User: The target is a YCII-related domain-containing protein from Actinomycetes.

Target sequence: MATFAVTYTYSDATTAGRDEHRPRHVEFLKSVFEEGLLVKSGPFGPEEAPGALLIIKGENKVEVETLMNRDPFHQNNLIDQREIRQWNIFFGADQN

Starting nanobody, numbered sequentially along the chain: QVQLVETGGGLVQPGGSLRLSCAASGFKFAYSHMGWARQVPGKGLEWVSYIGFFGFSYYQDSVKGRFTISRDNAKSTVYLQMNSLKPEDTAVYYCATFRYYGGGRLEMLSWGQGTQVTVSS

Predicted structure:
Amino acid sequence: MATFAVTYTYSDATTAGRDEHRPRHVEFLKSVFEEGLLVKSGPFGPEEAPGALLIIKGENKVEVETLMNRDPFHQNNLIDQREIRQWNIFFGADQN
Amino acid sequence: QVQLVETGGGLVQPGGSLRLSCAASGFKFAYSHMGWARQVPGKGLEWVSYIGFFGFSYYQDSVKGRFTISRDNAKSTVYLQMNSLKPEDTAVYYCATFRYYGGGRLEMLSWGQGTQVTVSS
Repeated sequence: MATFAVTYTYSDATTAGRDEHRPRHVEFLKSVFEEGLLVKSGPFGPEEAPGALLIIKGENKVEVETLMNRDPFHQNNLIDQREIRQWNIFFGADQN
Repeated sequence: QVQLVETGGGLVQPGGSLRLSCAASGFKFAYSHMGWARQVPGKGLEWVSYIGFFGFSYYQDSVKGRFTISRDNAKSTVYLQMNSLKPEDTAVYYCATFRYYGGGRLEMLSWGQGTQVTVSS
């Protein structure tokens, strides 16, 4: 099972929609975490362009894409750009 | 119905401390960006601090290092610890919900009745 870096880029136009869908978004992430597939996630800080980083486990990119398509933010067109890239851990691989 | 109730204001000497509390109800507190704004006499309303729903905190430059915002999701409460108070901190302080647009841009959505903080000798 490989590790993937998933990044979200947001725009101002989707801010209200993301606020509205945040409870369902968090419930989705919680479910992925409880399945053991979400390692870490969080929004970028306030000085950054708005977005998020998610560290996801999966067999391949297509599996991760299929999983992440279940995100209510994706389903409601609230993500301007989503990138999914396999991430090879050099430091910290033996930590949770 | 959104309700925000501020407490903990009062009169304090320069250099003193106060802790403001904000009891929140009527919305999904744990998923909301919360914060404080103040109405300084003779000036407009200005944001002071906000705390994201993950608990990360941000401050206006004039209060950094002196003020600390925190939240307790189990109690639906936001706090503002104000240390090293100065006369220019004299204001009505409002607990508020915010919409955050990135790049430091905020929209104040709902707020309480406010609590007076007076810093005077």

Model: All structures and binding outcomes here are computed predictions rather than measurements.

User: I'd welcome your opinion on whether mutating the binder's glycine 103 to arginine pushes affinity up or down.

Model: Up, the predictions say, and the mutation is carried forward. This CDR3 position keeps its backbone hydrogen bond to target Pro46, adds another to Glu48 and rests against Ala49 in the same target loop. Binder Tyr100 also gains a bond to target Gly45, while binder Lys28 leaves target Pro23. No salt bridge appears, so the benefit may come from fit more than charge.

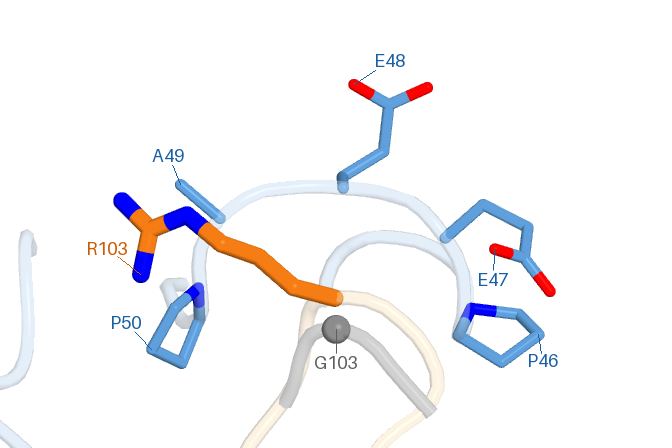
Glycine 103 to arginine beside target Pro46 through Pro50, with the old residue gray, the new one orange and target residues blue. Only one of the repeated predictions is pictured each time, with dashes for its possible hydrogen bonds; the text counts only contacts that most of the models share.

User: Does phenylalanine 53 to leucine help or hurt?

Model: It hurts predicted binding badly. In CDR2, Phe53 lies against Arg22 and Val26 on a helical part of the target. With leucine, the binder cannot be placed reliably, suggesting that a smaller hydrophobic group cannot replace the broad ring.

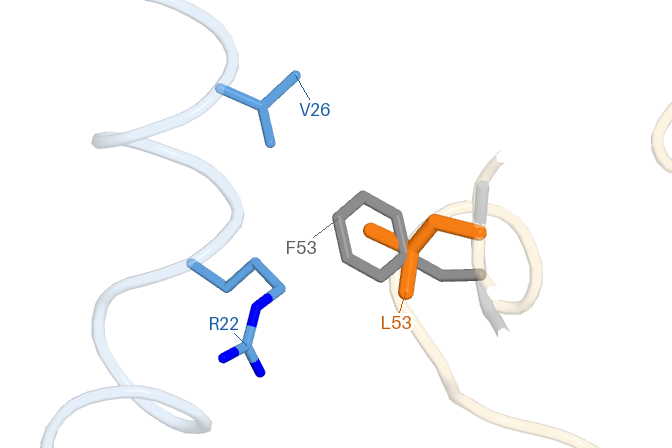
Phenylalanine 53 to leucine, with target Arg22 and Val26.

User: Judge the arginine 103 to isoleucine variant: does binding drop or climb?

Model: It is predicted to drop. Arginine's backbone bonds to target Pro46 and Glu48 disappear, and isoleucine only grazes Pro46 and Glu47. Binder Tyr100 and Gly104 each lose a bond to that loop, and binder Phe53 slips off target Val26. Branching next to the backbone may disturb the pairing of the loops.

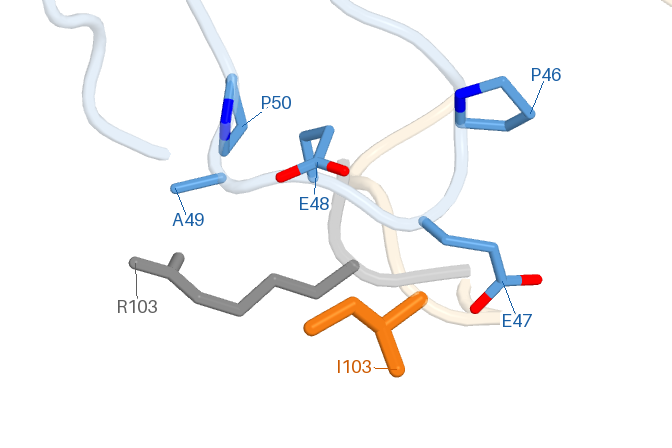
Arginine 103 to isoleucine, with target Pro46 through Pro50.

User: Where does the tyrosine 101 to arginine variant land relative to the best design so far?

Model: Far below it in predicted binding. Tyr101 in CDR3 sits against the target's helical Asp12 and Thr15. Arginine could in principle pair with that aspartate, yet no dependable complex emerges, so the ring's packing probably matters more.

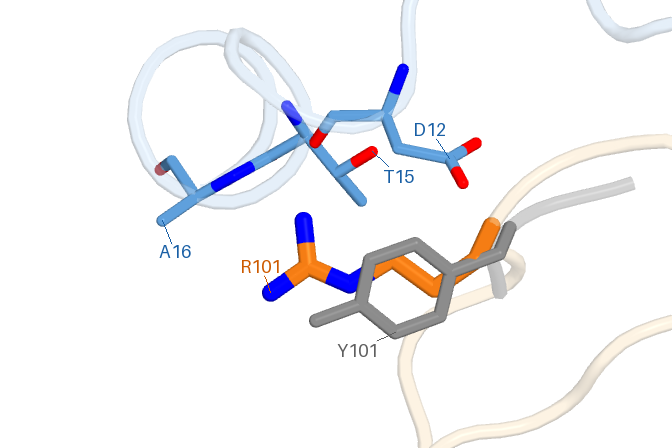
Tyrosine 101 to arginine, overlaid on the earlier pose, with target Asp12, Thr15 and Ala16.

User: Is complex formation favoured or disfavoured by arginine 99 to glutamine?

Model: Strongly disfavoured, as modelled. Arg99 in CDR3 lies along target Thr15 and Ala16 and forms a salt bridge with Asp19. Shorter, neutral glutamine cannot make that bridge, which may be why the binder's placement becomes uncertain.

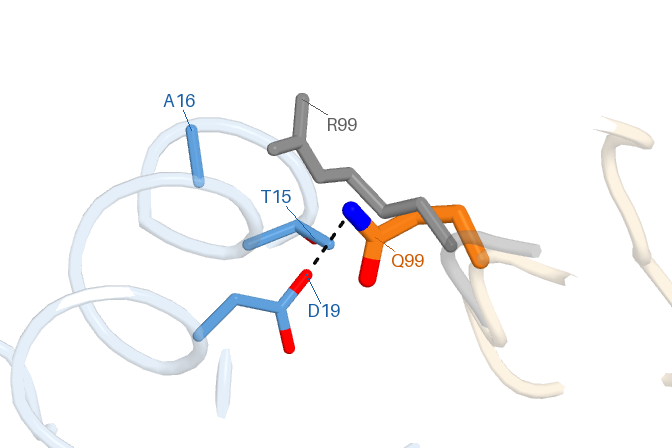
Arginine 99 to glutamine, with target Thr15, Ala16 and Asp19.

User: Would arginine 105 to tyrosine push affinity up or down?

Model: Down, by prediction. Arg105 in CDR3 makes a salt bridge with target Asp12, whereas tyrosine finds no lasting contact. Binder Arg103 takes over the bridge, apparently without making up the loss.

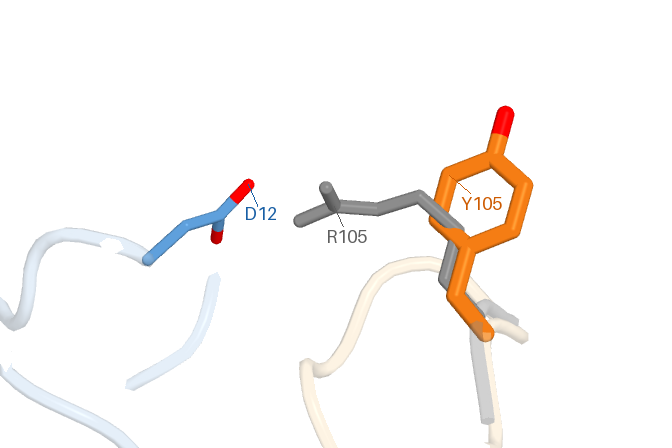
Arginine 105 to tyrosine, with target Asp12.

User: Does tyrosine 101 to aspartate help or hurt?

Model: It hurts modelled binding severely. The ring that covered target Asp12 and Thr15 is gone, and no trustworthy arrangement remains. Repulsion from Asp12 may contribute, but since arginine also fares badly here, losing the ring is the likelier common cause.

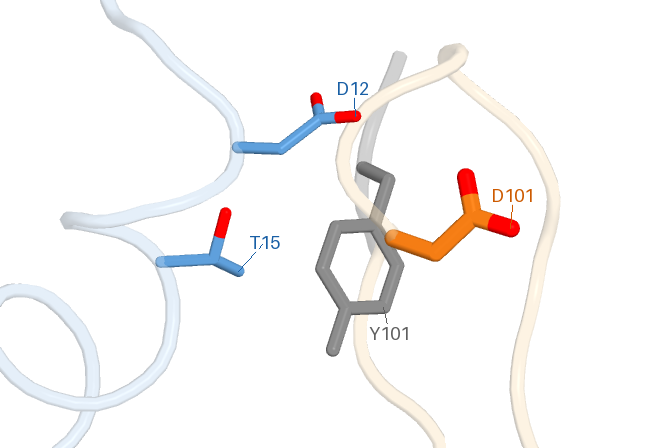
Tyrosine 101 to aspartate, overlaid on the earlier pose, with target Asp12 and Thr15.

User: Judge tyrosine 31 to glutamate: what happens to binding?

Model: Predicted binding drops sharply. Tyr31 in CDR1 covers target Pro23 and Val26, and the glutamate variant has no well-defined binding position. A charged group seems a poor match for this nonpolar patch.

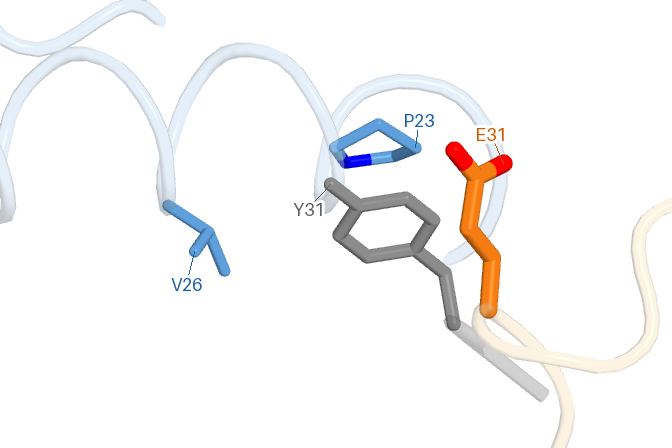
Tyrosine 31 to glutamate, with target Pro23 and Val26.

User: Where does tyrosine 31 to serine land against the best design so far?

Model: Far below it, in the predictions. Serine keeps a hydroxyl but has little surface to offer target Pro23 and Val26, and the complex is again uncertain. Together, the two mutations suggest that this position needs tyrosine's bulk.

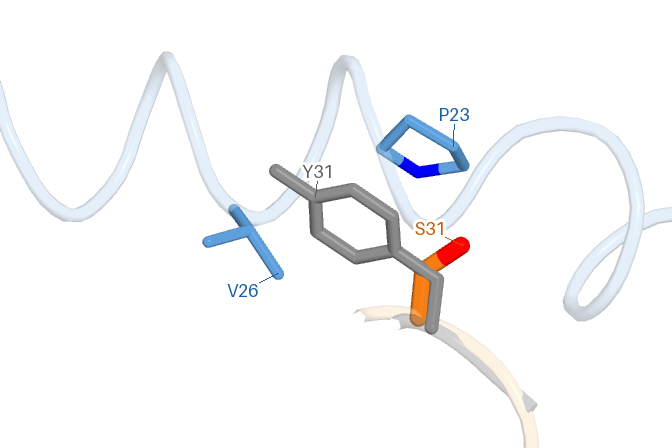
Tyrosine 31 to serine, with target Pro23 and Val26.

User: Is complex formation favoured or disfavoured by phenylalanine 56 to tyrosine?

Model: Neither; predicted binding is about the same, and Phe56 stays. This CDR2 residue touches target Pro43 in the starting design, but with Arg103 present neither ring holds a steady contact, so the added hydroxyl probably has little to act on.

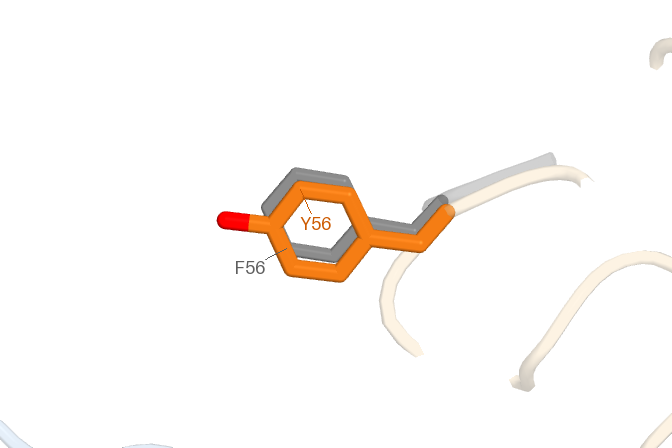
Phenylalanine 56 to tyrosine, with no target residue close enough to draw.

User: In your view, does arginine 105 to serine send affinity up or down?

Model: Down, as computed. Serine makes no persistent contact, and the salt bridge to target Asp12 again passes to binder Arg103. A small replacement and a large one behave alike, pointing to the lost positive charge.

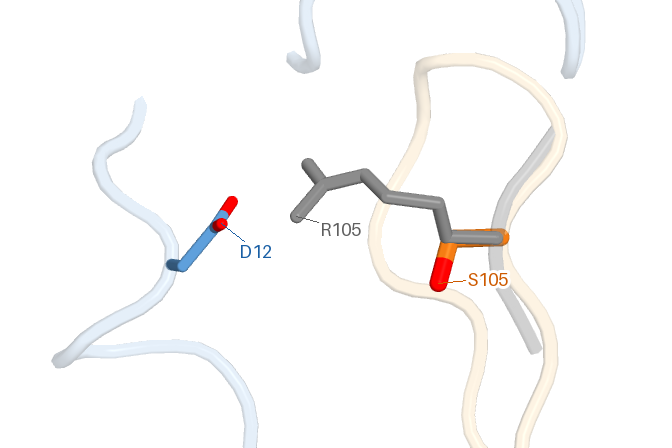
Arginine 105 to serine, with target Asp12.

User: Does tyrosine 58 to glutamate help or hurt?

Model: It is expected to hurt greatly. Tyr58 in CDR2 leans on target Pro46, and with glutamate no convincing complex is found. Aromatic rings pack well against proline, while an added negative charge may be unwelcome near target Glu47.

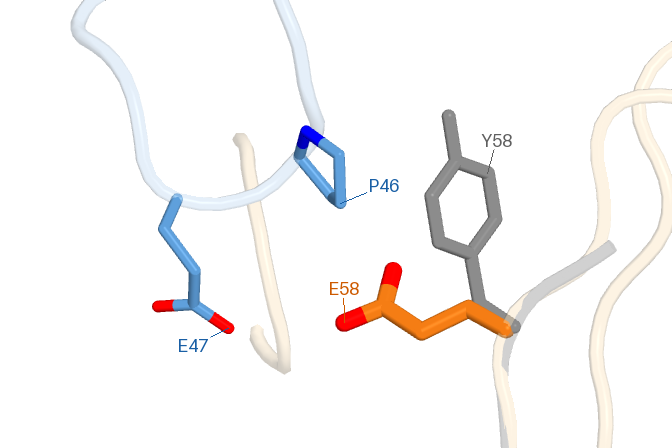
Tyrosine 58 to glutamate, overlaid on the earlier pose, with target Pro46 and Glu47.

User: Judge arginine 99 to phenylalanine: does binding rise, fall or hold?

Model: It falls steeply in the prediction. Phenylalanine offers bulk for target Thr15 and Ala16 but no charge for Asp19, and the binder finds no reliable seat. As with glutamine, the missing salt bridge is a plausible cause.

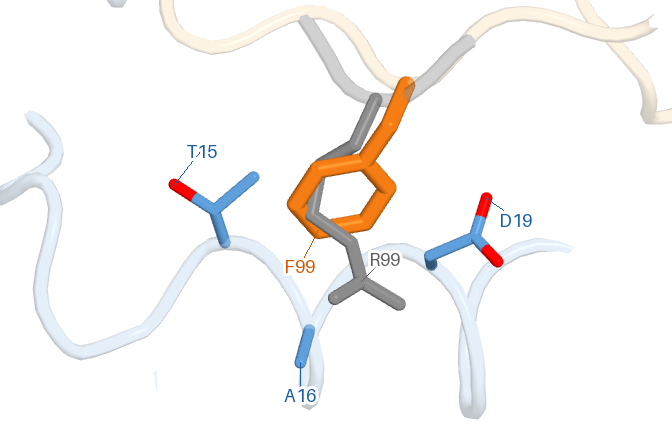
Arginine 99 to phenylalanine, with target Thr15, Ala16 and Asp19.

User: Where does glycine 52 to leucine land relative to the best design so far?

Model: Above it in predicted binding, so Leu52 is kept alongside Arg103. Neither residue at this CDR2 position contacts the target steadily. Elsewhere, binder Lys28 regains target Pro23, and binder Arg103 touches target Glu47 and bonds to its backbone, while binder Tyr100 loses its hold on target Gly45 and Pro46. The effect may be indirect; these contacts do not clearly explain it.

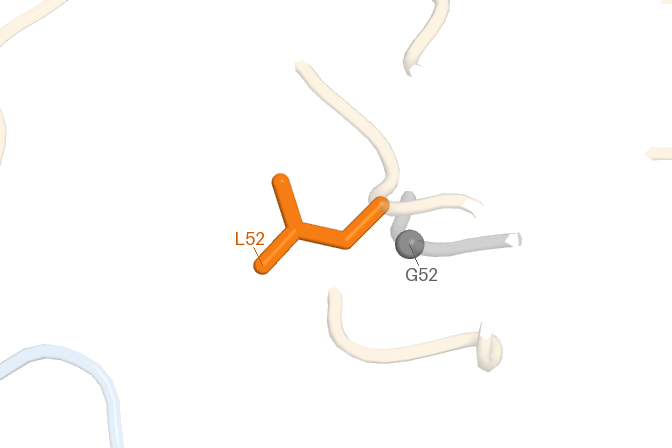
Glycine 52 to leucine, with no target residue near enough to show.

User: Is complex formation favoured or disfavoured by phenylalanine 54 to tryptophan?

Model: Neither, as far as the predictions show, so Phe54 remains. Both rings meet Pro43 on a target strand from this CDR2 position, and the larger one adds no new partner.

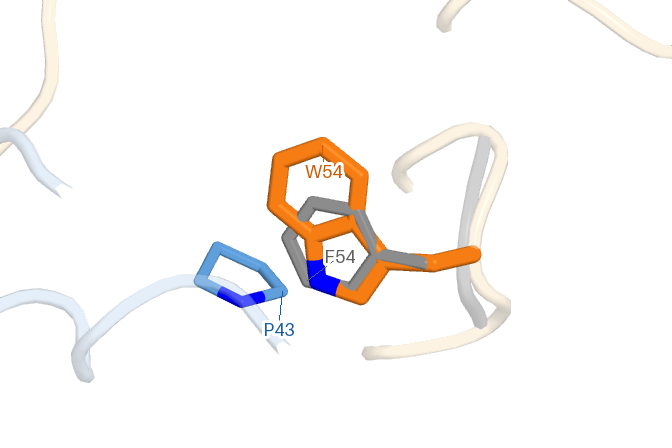
Phenylalanine 54 to tryptophan, with target Pro43.

User: I'd welcome your opinion on whether tyrosine 100 to isoleucine moves affinity up or down.

Model: Up, by a large predicted margin, and this becomes the best design so far. Tyr100 in CDR3 by now only brushes target Thr15 and Pro46, whereas isoleucine settles against Pro46, as does binder Tyr50. Binder Arg103 trades target Glu47 for a backbone bond with Glu48 and contact with Pro50, and binder Lys28 leaves target Pro23. The compact hydrophobic side chain may let the target loop nestle closer.

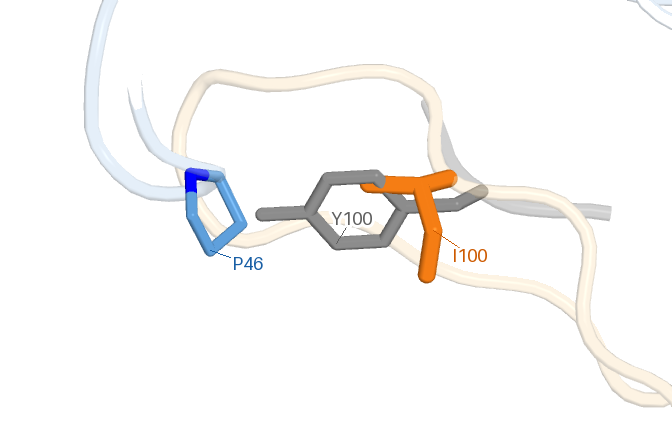
Tyrosine 100 to isoleucine, with target Pro46.

User: Does glycine 104 to asparagine help or hurt?

Model: It hurts predicted binding a great deal. Gly104 in CDR3 bonds backbone to backbone with target Pro46, while asparagine holds no stable contact. Binder Ile100 and Arg103 also lose their packing against target Pro46 and Pro50, respectively. The loop may need glycine's small size or flexibility.

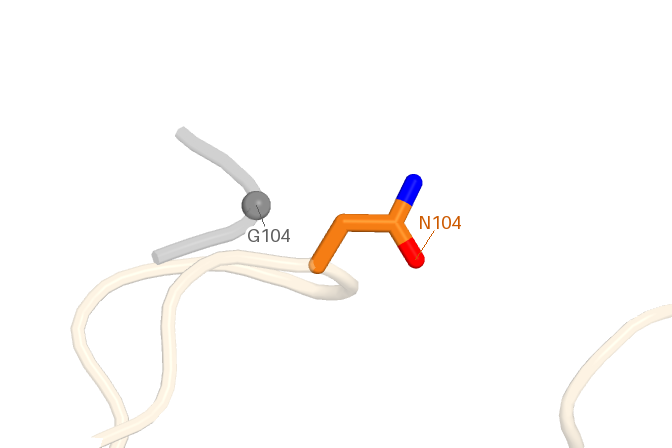
Glycine 104 to asparagine, with the earlier binder overlaid on the new pose and no target residue close enough to draw.

User: Judge glycine 102 to arginine: which way does binding go?

Model: It drops heavily, as modelled. Gly102 in CDR3 only skims target Pro46, Glu48 and Pro50. Arginine lies against Pro50 and bonds through its backbone to target Asp12, but target Pro46 loses its packing with binder Tyr50 and Ile100 and its bond to binder Arg103. The new contacts seem to displace more valuable ones.

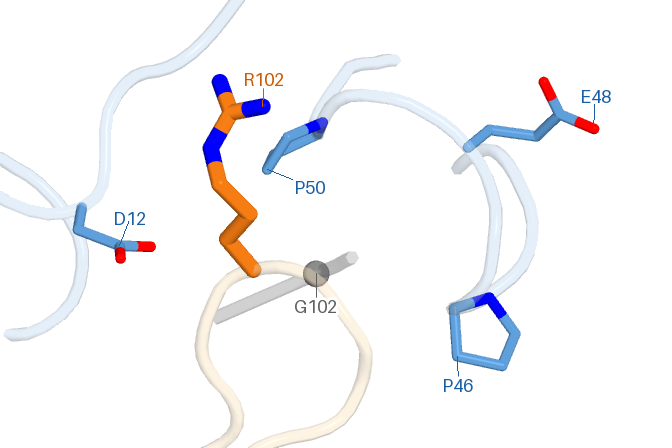
Glycine 102 to arginine, with target Asp12, Pro46, Glu48 and Pro50.

User: Which design is best overall?

Model: The one combining glycine 52 to leucine, tyrosine 100 to isoleucine and glycine 103 to arginine. It is predicted to bind far better than the start, with a confidently modelled interface.

Its sequence: QVQLVETGGGLVQPGGSLRLSCAASGFKFAYSHMGWARQVPGKGLEWVSYILFFGFSYYQDSVKGRFTISRDNAKSTVYLQMNSLKPEDTAVYYCATFRIYGRGRLEMLSWGQGTQVTVSS

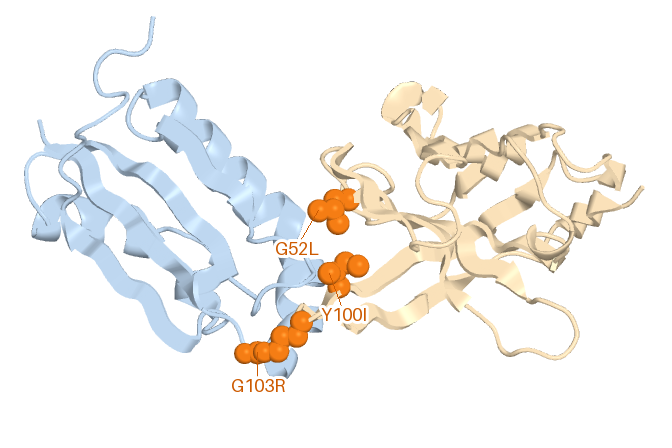
The whole final complex, target pale blue and binder pale orange, with side chains that differ from the start as orange spheres.

User: What does this target want from a binder?

Model: The predictions favour a close fit around the target's Pro46 loop. The binder supplies rings at Tyr50 and Tyr58, a compact hydrophobic side chain at Ile100, and backbone hydrogen bonds from Arg103 and Gly104. Glycine is preferred at 102 and 104, and Leu52 appears to help indirectly.

On the target's helical surface, they favour positive binder residues opposite the aspartates, Arg99 for Asp19 and Arg105 for Asp12. They also favour aromatic packing, with binder Tyr101 against target Asp12 and Thr15, and binder Tyr31 and Phe53 over the target patch of Arg22, Pro23 and Val26. Binder positions 54 and 56 tolerate the aromatic swaps tried, without gain.

The changes to avoid, by these predictions, are removing the binder's rings at 31, 53, 58 or 101, neutralising 99 or 105, placing isoleucine at 103, and enlarging the glycines at 102 or 104, even when a larger residue adds contacts of its own.